Reading a minibinder interface through its variants

The target is a DUF1203 domain-containing protein from Actinomycetes.

Target sequence, possibly a single domain of the protein: MGFRIVPMDTALADEVRTTLRAPGYGHPAWREVPTEAAPCRVCLDAIEPGREALIAFTYDPFREREDVPLPGPVFVHERRCEPYAEPGVYPARLGRSGLLLNCYGDGRRLVLAHRVAHADAEPALDELLARPDVDYIHVRSATAGCYLCTALPD

Starting minibinder: NKVMRELKQTDIGFFIYQDILQYFGSVVLIVKTGAKDKALEILRKLRKKLKKQGVDKEDVAEFFLSLTPDPEVKEVVRKWFKEPN

Modelled complex:
């Protein structure tokens, strides 16, 4: 496949787990056991409702690119989990209600915004990242636009 | 809210709308943790984004007030609404 899925940096998640503060924003992180399955940004799998705790905090997926910030809430497992390790495969349980693919070019220029069903994620990512004007894609939930993961050309 | 509905009419407008919702999600989360000053800081970052996109801050603030019954979130949004552009 012409894409690779990149989860949130484990070191950043470990910092939040240790400090219980949002890195760069300074507010306290929020801990809870969710009542609905919630997507962890490290393992890109569900935080299981009623069983597992999540940590919620403000995160900017542009933080490493020095772009105009786009802060939003993200979840990680409270307990350290294994980072997603199948980069050429779109995660089976991530964004099942639909996806927004924000395709960025040079810097942070939004080139294309594409709505797609979960079942169509892989062919869409493959096609979009083949474009010479697309450097990376932010994958977001179609429901509220929550940042899920980044897709890079492979 | 007319401005928000109009944003949803195109693919690009829809993504701007979703970005606005993400800022609001952070505000709700931060207020829930008790850190209202930090929530206001998030809204100030949103104003910079709205200026670049030609979206009226006051329209967005009215939209946020319609989304939440929470008086603590409303307090922060109303404080932001009153700040100079």
């Amino acid at each position: 496949m012409g894409f690779r899925i990149v989860p949130m940096d484990t070191a950043l998640a470990d910092e939040v787990r240790t400090t219980l503060r949002a890195p760069g924003y300074g507010h306290p992180a929020w801990r809870e056991v969710p009542t609905e399955a919630a997507p962890c940004r490290v393992c890109l799998d569900a935080i299981e409702p009623g069983r597992e705790a999540l940590i919620a905090f403000t995160y900017d997926p542009f933080r490493e690119r020095e772009d105009v910030p786009l802060p939003g809430p993200v979840f990680v497992h409270e307990r350290r989990c294994e980072p997603y390790a199948e980069p050429g495969v779109y995660p089976a349980r991530l964004g099942r209600s639909g996806l927004l693919l924000n395709c960025y070019g040079d810097g942070r220029r939004l080139v294309l915004a594409h709505r797609v069903a979960h079942a169509d994620a892989e062919p869409a990512l493959d096609e979009l990242l083949a474009r010479p004007d697309v450097d990376y894609i932010h994958v977001r939930s179609a429901t509220a636009g929550c940042y899920l993961c980044t897709a890079l050309p492979d | 809210n007319k401005v928000m509905r109009e944003l949803k009419q195109t693919d690009i407008g829809f993504f701007i709308y979703q970005d606005i919702l993400q800022y609001f999600g952070s505000v709700v989360l931060i207020v829930k943790t008790g850190a209202k000053d930090k929530a206001l800081e998030i809204l100030r970052k949103l104003r910079k984004k709205l200026k670049k996109q030609g979206v009226d801050k006051e329209d967005v603030a009215e939209f946020f007030l319609s989304l939440t019954p929470d008086p603590e979130v409303k307090e922060v949004v109303r404080k932001w609404f009153k700040e100079p552009n």

Every gain, loss and tie below, like every structure, is a computed estimate and not a measurement.

1. What does Leu21Gln + Ser26Asn + Lys32Arg do to the starting binder? It underperforms badly in silico, so the start remains the parent, the best design so far. In the parent's second helix, Ser26 hydrogen-bonds to the backbone of target Gly72, Lys32 lies against target Trp30 and pairs with target Glu32, and Leu21 grazes target Ala144. The variant cannot be placed reliably on the target, so which change does the damage is unclear.

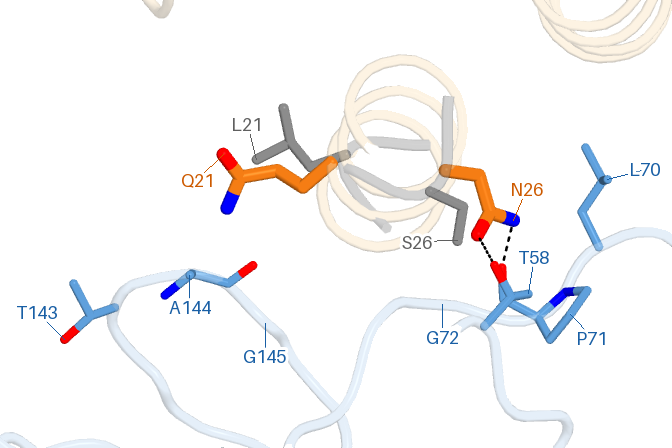
Ser26Asn and Leu21Gln near target Gly72 and Ala144, with old side chains gray, new ones orange and target residues blue. Throughout, dashed lines are the polar contacts of just the one model drawn; the discussion ignores those that don't recur across predictions.

2. How does Phe14Gln + Phe15Glu + Leu29Gln fare? It comes out far behind in the prediction, with no dependable binding arrangement. The parent's phenylalanines cover target Leu100, Ala113 and Arg115, while its Leu29 nestles among target His27, Trp30, Ala56, Phe57 and Pro73. Polar side chains are costly to bury, so the variant probably gives up hydrophobic packing at both patches.

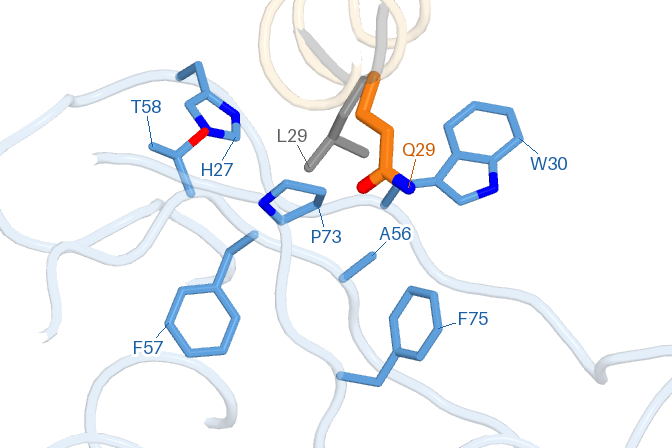
Leu29Gln, overlaid on the parent's pose, among target His27, Trp30, Ala56 and Phe57.

3. What follows from Ser26Thr + Lys49Tyr? The variant outperforms the parent in silico and takes its place. Binder Thr26 keeps the hydrogen bond to target Gly72, adds one to the backbone of target Pro71 and rests against target Thr58. Binder Phe15 also picks up target Leu112. Position 49, in the binder's third helix, makes no lasting contact before or after, but that does not rule out a contribution from the tyrosine.

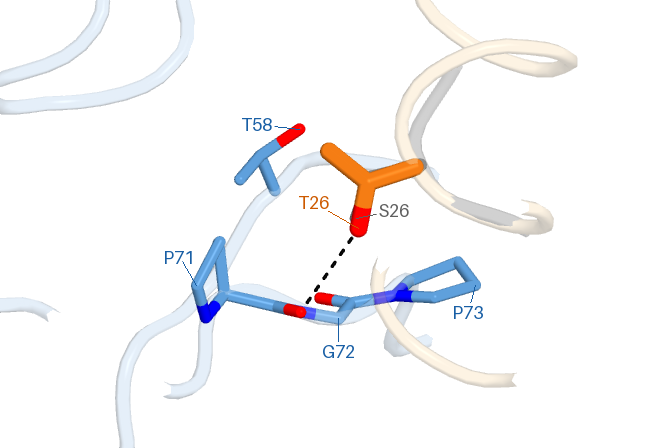
Ser26Thr beside target Thr58, Pro71 and Gly72.

4. Where does Tyr23Phe + Leu29Val + Lys45Glu land? Far behind the parent in the prediction, and without a credible docked structure. Phenylalanine lacks the hydroxyl with which binder Tyr23 can bond to the backbone of target Pro69, and valine has less reach than binder Leu29 toward target Ala56 and Phe57. Either could matter, as could the charge reversal at binder position 45, although the lysine there has no stable partner.

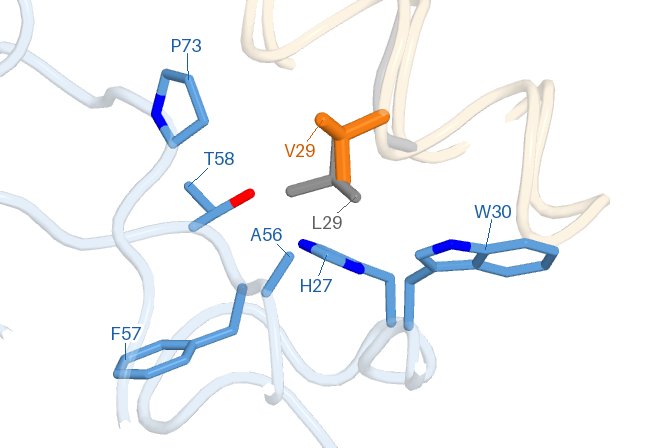
Leu29Val with target His27, Ala56, Phe57 and Pro73.

5. What is the effect of Gln18Ile + Thr26Met + Thr33Tyr? It is expected to hurt greatly, and no trustworthy complex emerges. The parent's Gln18 hydrogen-bonds to target Arg140, its Thr26 bonds to the target backbone at Pro71 and Gly72, and its Thr33 sits against target Pro28 and Trp30. Lost polar groups at 18 and 26, or added bulk at 26 and 33, may spoil the fit.

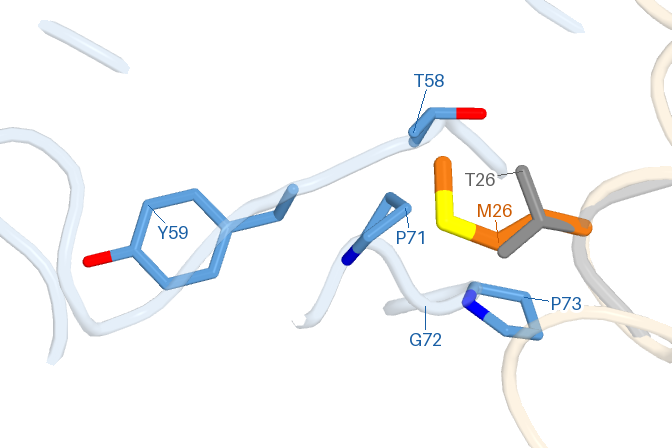
Thr26Met, overlaid on the parent's pose, near target Thr58, Pro71 and Gly72.

6. How does Ile30Glu + Thr33Leu compare? It underperforms by a wide margin in silico, leaving the binder's placement uncertain. In the parent, Ile30 leans on target His27, and Thr33 on target Pro28 and Trp30. A charge at the first position and a larger side chain at the second plausibly disturb how this end of the helix lies against those rings.

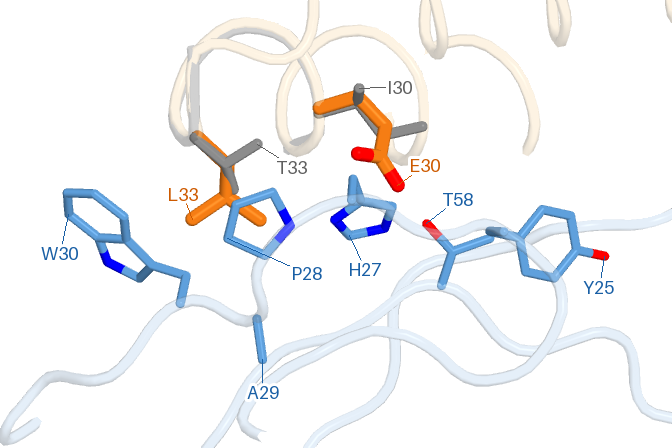
Thr33Leu and Ile30Glu, overlaid on the parent's pose, near target His27, Pro28 and Trp30.

7. What happens with Asp19Glu + Lys38Gln? The prediction is about level, and the parent stays. Binder Glu19 still touches target Leu70 but lacks the aspartate's salt bridge to target Arg140, showing that equal charge need not mean equal geometry. Binder Gln38 meets target His27, where the lysine only brushed target Tyr25. This may offset the missing bridge and some packing lost by binder Phe15 and Leu29.

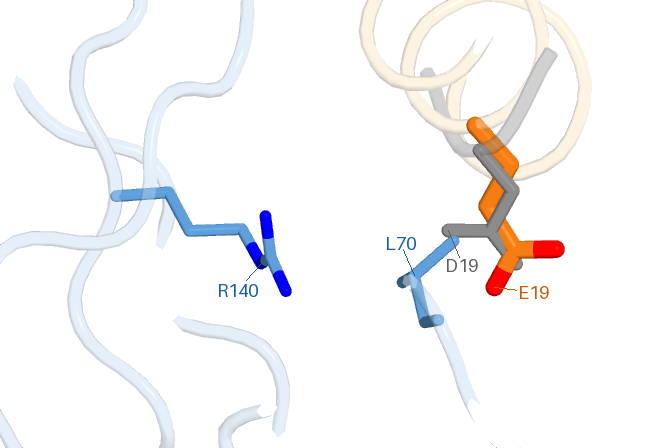
Asp19Glu with target Leu70 and Arg140.

8. What about Tyr23Trp + Thr26Ser? This variant comes out ahead in the prediction and becomes the parent. Binder Trp23 lies on target Pro71, giving up the tyrosine's hydrogen bond to target Pro69 and its contact with target Leu70. Binder Ser26, the starting residue restored, keeps only the bond to target Gly72. The contacts thin out, so they do not explain the gain.

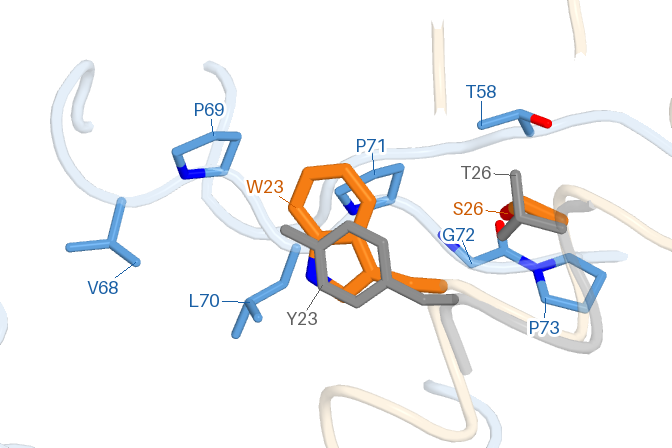
Thr26Ser and Tyr23Trp along target Pro69, Leu70, Pro71 and Gly72.

9. How does the new parent respond to Trp23Tyr + Lys38Glu? The result is a near tie in silico, and neither change is kept. Binder Tyr23 recovers its contacts with target Pro69 and Leu70, while binder Glu38 touches target Gly26 as well as His27. Elsewhere, binder Phe15 trades target Ala113 for Tyr104, and binder Asp19 gains a salt bridge to target Arg108. Position 38 seems to accept either charge.

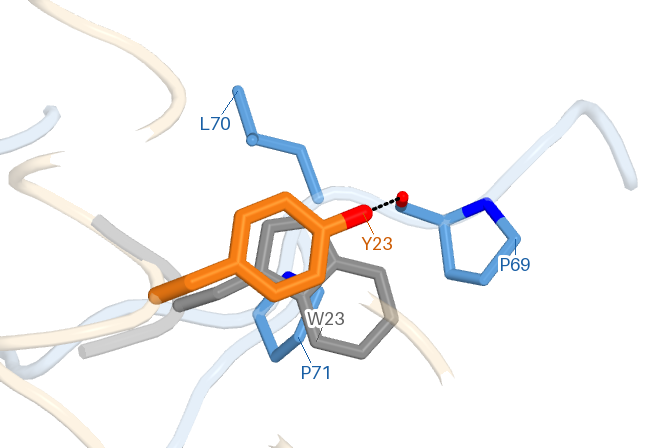
Trp23Tyr beside target Pro69, Leu70 and Pro71.

10. What does Ile30Gln + Lys32Phe bring? It falls far behind in the prediction. Binder Gln30 stays on target His27 and even bonds to the backbone of target Pro28. However, binder Phe32 only skims target Trp30 and cannot replace the lysine's salt bridge to target Glu32, while binder Leu29 loses target His27 and Pro73. A new hydrogen bond apparently cannot make up for looser packing around it.

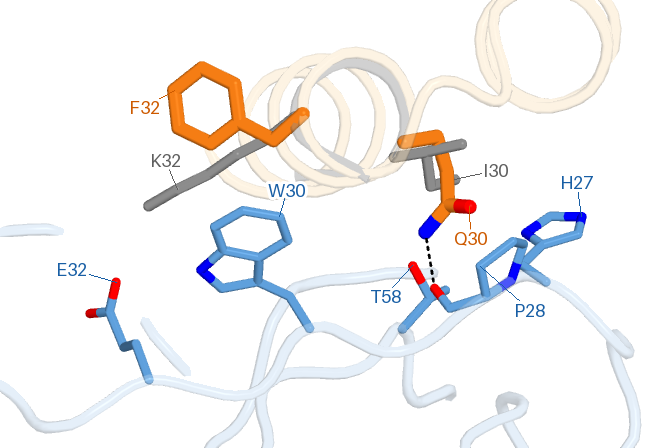
Ile30Gln and Lys32Phe with target His27, Pro28, Trp30 and Glu32.

11. Where does Lys2Ser + Trp23Tyr stand? It roughly matches the parent in silico and is set aside. Position 2, in the binder's first helix, has no persistent target contact either way, and binder Tyr23 again bonds to target Pro69. Tyrosine and tryptophan thus look interchangeable here, which suggests that variant 8 owes more to its serine.

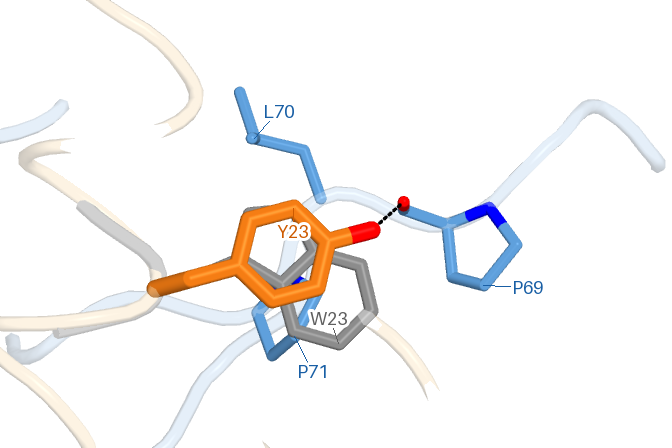
Trp23Tyr against the target segment from Pro69 to Pro71.

12. What comes of Phe15Val + Trp23Tyr + Lys45Leu? The combination is expected to help, and all three changes carry forward. Binder Val15 sits on target Asn102 and Leu110, where phenylalanine covered Leu110, Leu112 and Ala113. Binder Leu45 rests on target Pro69, whereas the lysine hardly reached target Tyr25. New hydrogen bonds join binder Gln18 to the target backbone at Ala142 and Thr143, and binder Ser26 to target Thr58, although binder Leu29 loses target Pro73 and binder Lys32 its salt bridge. The helices may seat a little differently, but no single change can claim the credit.

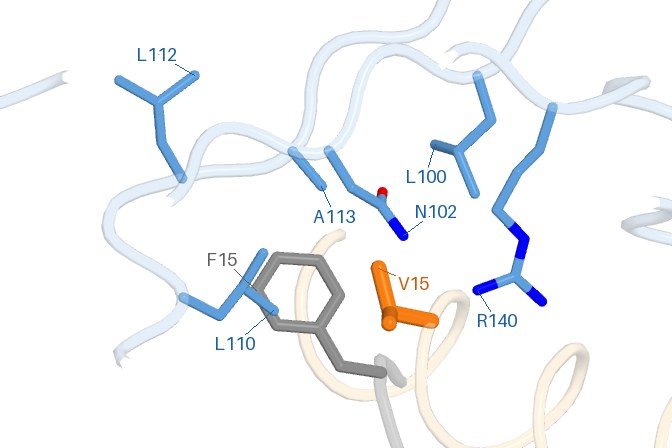
Phe15Val among target Asn102, Leu110, Leu112 and Ala113.

13. How does Gln18Asn + Pro69Asp do? It draws about even in the prediction, so the parent holds. The shorter binder Asn18 bonds to the backbone of target Gly145 instead of Ala142 and Thr143, and binder Asp19 loses its bridge to target Arg140. The binder's own position 69 lies in a loop with no steady hold on the target. The target loop around Gly145 appears to offer alternative hydrogen-bond partners.

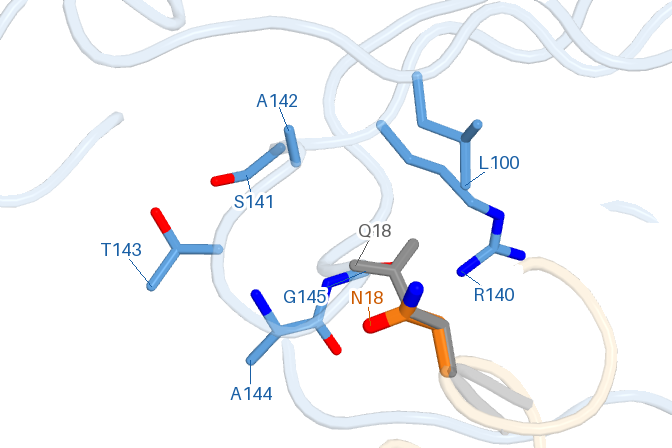
Gln18Asn near target Ala142, Thr143 and Gly145.

14. What results from Asp11Leu + Phe14Gln + Lys48Tyr? Little moves in silico, and the parent is retained. Binder Leu11 swaps a salt bridge with target Arg115 for contact with target Ala113, binder Gln14 gives up the ring's packing on target Leu100 and Arg115, and binder Gln18 loses its loop contacts. Gains elsewhere may compensate: binder Tyr48 settles on target Val68, and binder Asp19 pairs with target Arg108.

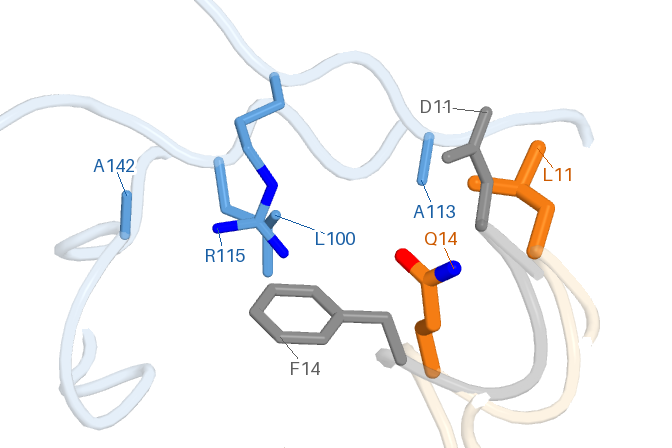
Phe14Gln and Asp11Leu with target Leu100, Ala113 and Arg115.

15. How does Tyr23Ala + Ser26Phe turn out? It underperforms heavily in silico. Binder Ala23 no longer engages the target loop from Pro69 to Pro71. Binder Phe26 presses on target Thr58, Pro71 and Gly72, but lacks the serine's hydrogen bonds. Binder Asp11, Gln18 and Thr33 also lose contacts, suggesting that a bulky ring at 26, a missing one at 23, or both, unsettle the whole helix.

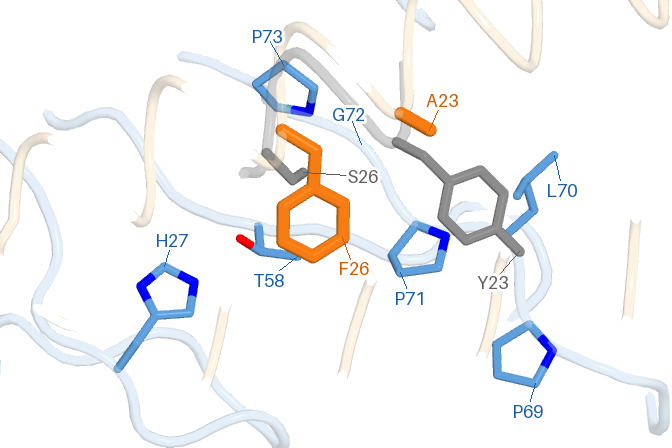
Ser26Phe and Tyr23Ala near target Thr58, Pro69, Pro71 and Gly72.

16. What does Leu29Arg + Lys32Thr + Leu45Phe do? It is expected to hurt. Binder Arg29 touches target Ala56 and Phe75 but abandons the leucine's contacts with target His27, Trp30 and Phe57, and binder Ser26 loses its bond to target Thr58. Binder Thr32 and Phe45 keep their respective target partners, Trp30 and Pro69, so a charge in the leucine's largely nonpolar pocket is the likeliest cause.

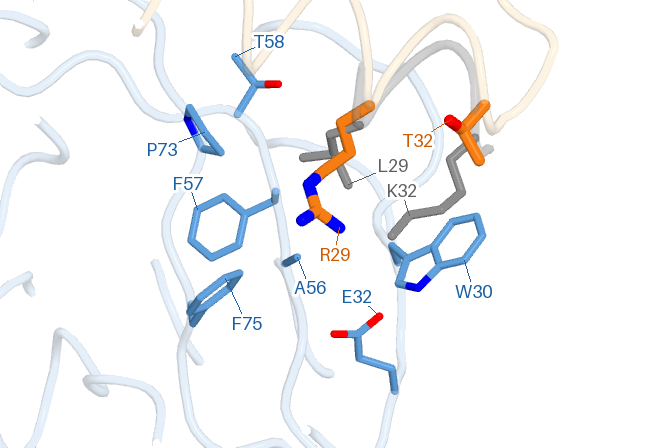
Leu29Arg and Lys32Thr with target Trp30, Ala56, Phe57 and Phe75.

17. And Phe14Trp + Gln18Lys? The predicted effect is about neutral, leaving the parent in place. Despite its size, binder Trp14 only grazes target Leu100 and Arg115, and binder Asp11 loses its bridge to that arginine. Binder Lys18 lies along target Leu100 and keeps a bond to the backbone of target Thr143, perhaps making up the difference.

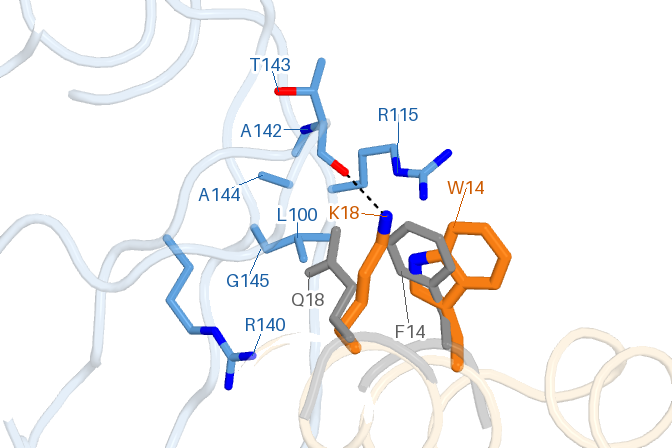
Gln18Lys and Phe14Trp near target Leu100, Arg115 and Thr143.

18. How does Lys48Gln + Lys52His compare with the parent? The two run about level in silico, and the variant is not adopted. Binder Lys48's faint contact with target Val68 and binder Lys52's salt bridge to target Asp67 both disappear, while binder Asp19 gains a bridge to target Arg108. Ion pairs exposed to water often contribute little, which may apply here.

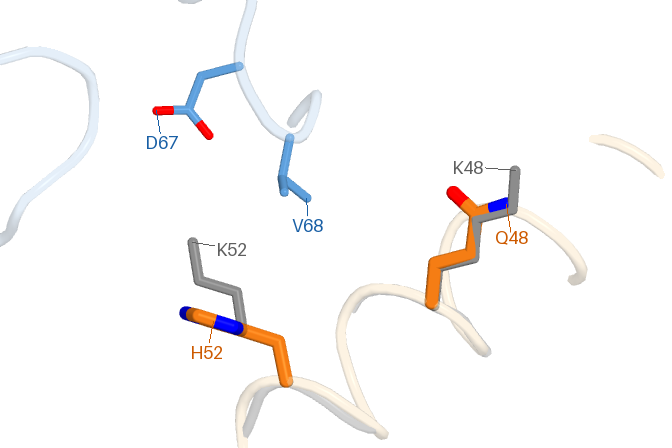
Lys52His and Lys48Gln beside target Asp67 and Val68.

19. Where does Gln18His + Lys48Arg + Lys52Thr come out? Neither clearly ahead nor behind in the prediction, so the parent stands. Binder His18 exchanges the glutamine's hydrogen bonds for one with target Arg140, and lies against target Leu100, Ala144 and Gly145. Binder Arg48 and Thr52 find no lasting partner, and the bridges to target Asp67 and Arg115 lapse, again suggesting that they are dispensable.

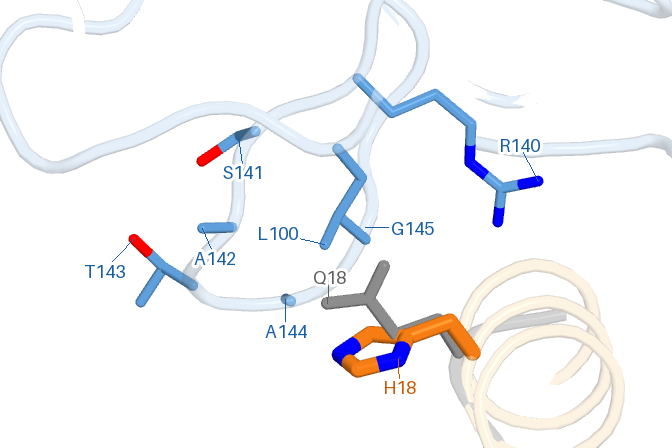
Gln18His with target Leu100, Arg140, Ala144 and Gly145.

The best design overall is variant 12, which comes out far ahead of the start in the prediction and has a confidently modelled interface. Positions 23 and 26 are back at their starting residues, so its net difference is Phe15Val + Lys45Leu + Lys49Tyr.

Final sequence: NKVMRELKQTDIGFVIYQDILQYFGSVVLIVKTGAKDKALEILRLLRKYLKKQGVDKEDVAEFFLSLTPDPEVKEVVRKWFKEPN

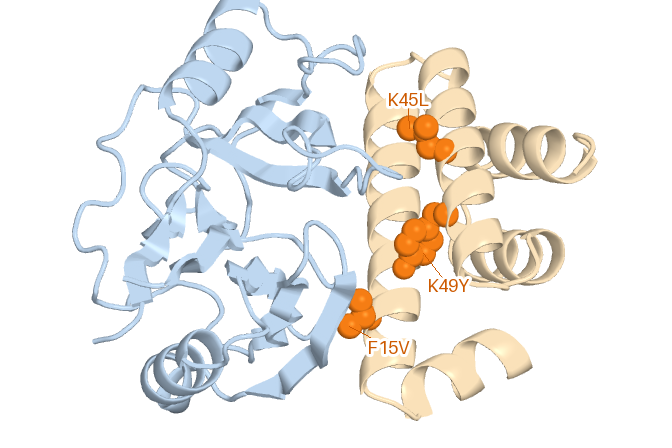
The whole final complex, with the target pale blue, the binder pale orange and side chains that differ from the start as orange spheres.

The predictions favor a binder whose second helix carries the interface, though the changes come in groups and each preference is an inference. They favor tyrosine or tryptophan at binder position 23, against target Pro71, and a small hydroxyl side chain at 26, probably best serine, bonding to the backbone of target Gly72. They also favor leucine at 29, in the pocket around target Trp30, Ala56 and Phe57, with binder Ile30, Lys32 and Thr33 covering target His27, Pro28 and Trp30. Binder Gln22, which bonds to target Ala144, is never varied.

Around that core, the favored design puts Val15 on target Asn102 and Leu110, Leu45 on target Pro69 and Tyr49 on target Val68. Binder position 18 accepts several side chains able to form hydrogen bonds, and positions 11, 14, 19, 38, 48 and 52 show some latitude. The predictions disfavor variants with alanine or phenylalanine at 23, a side chain larger than threonine at 26, a shorter, polar or charged one at 29, a polar one at 30, a replacement for lysine at 32, or extra bulk at 33.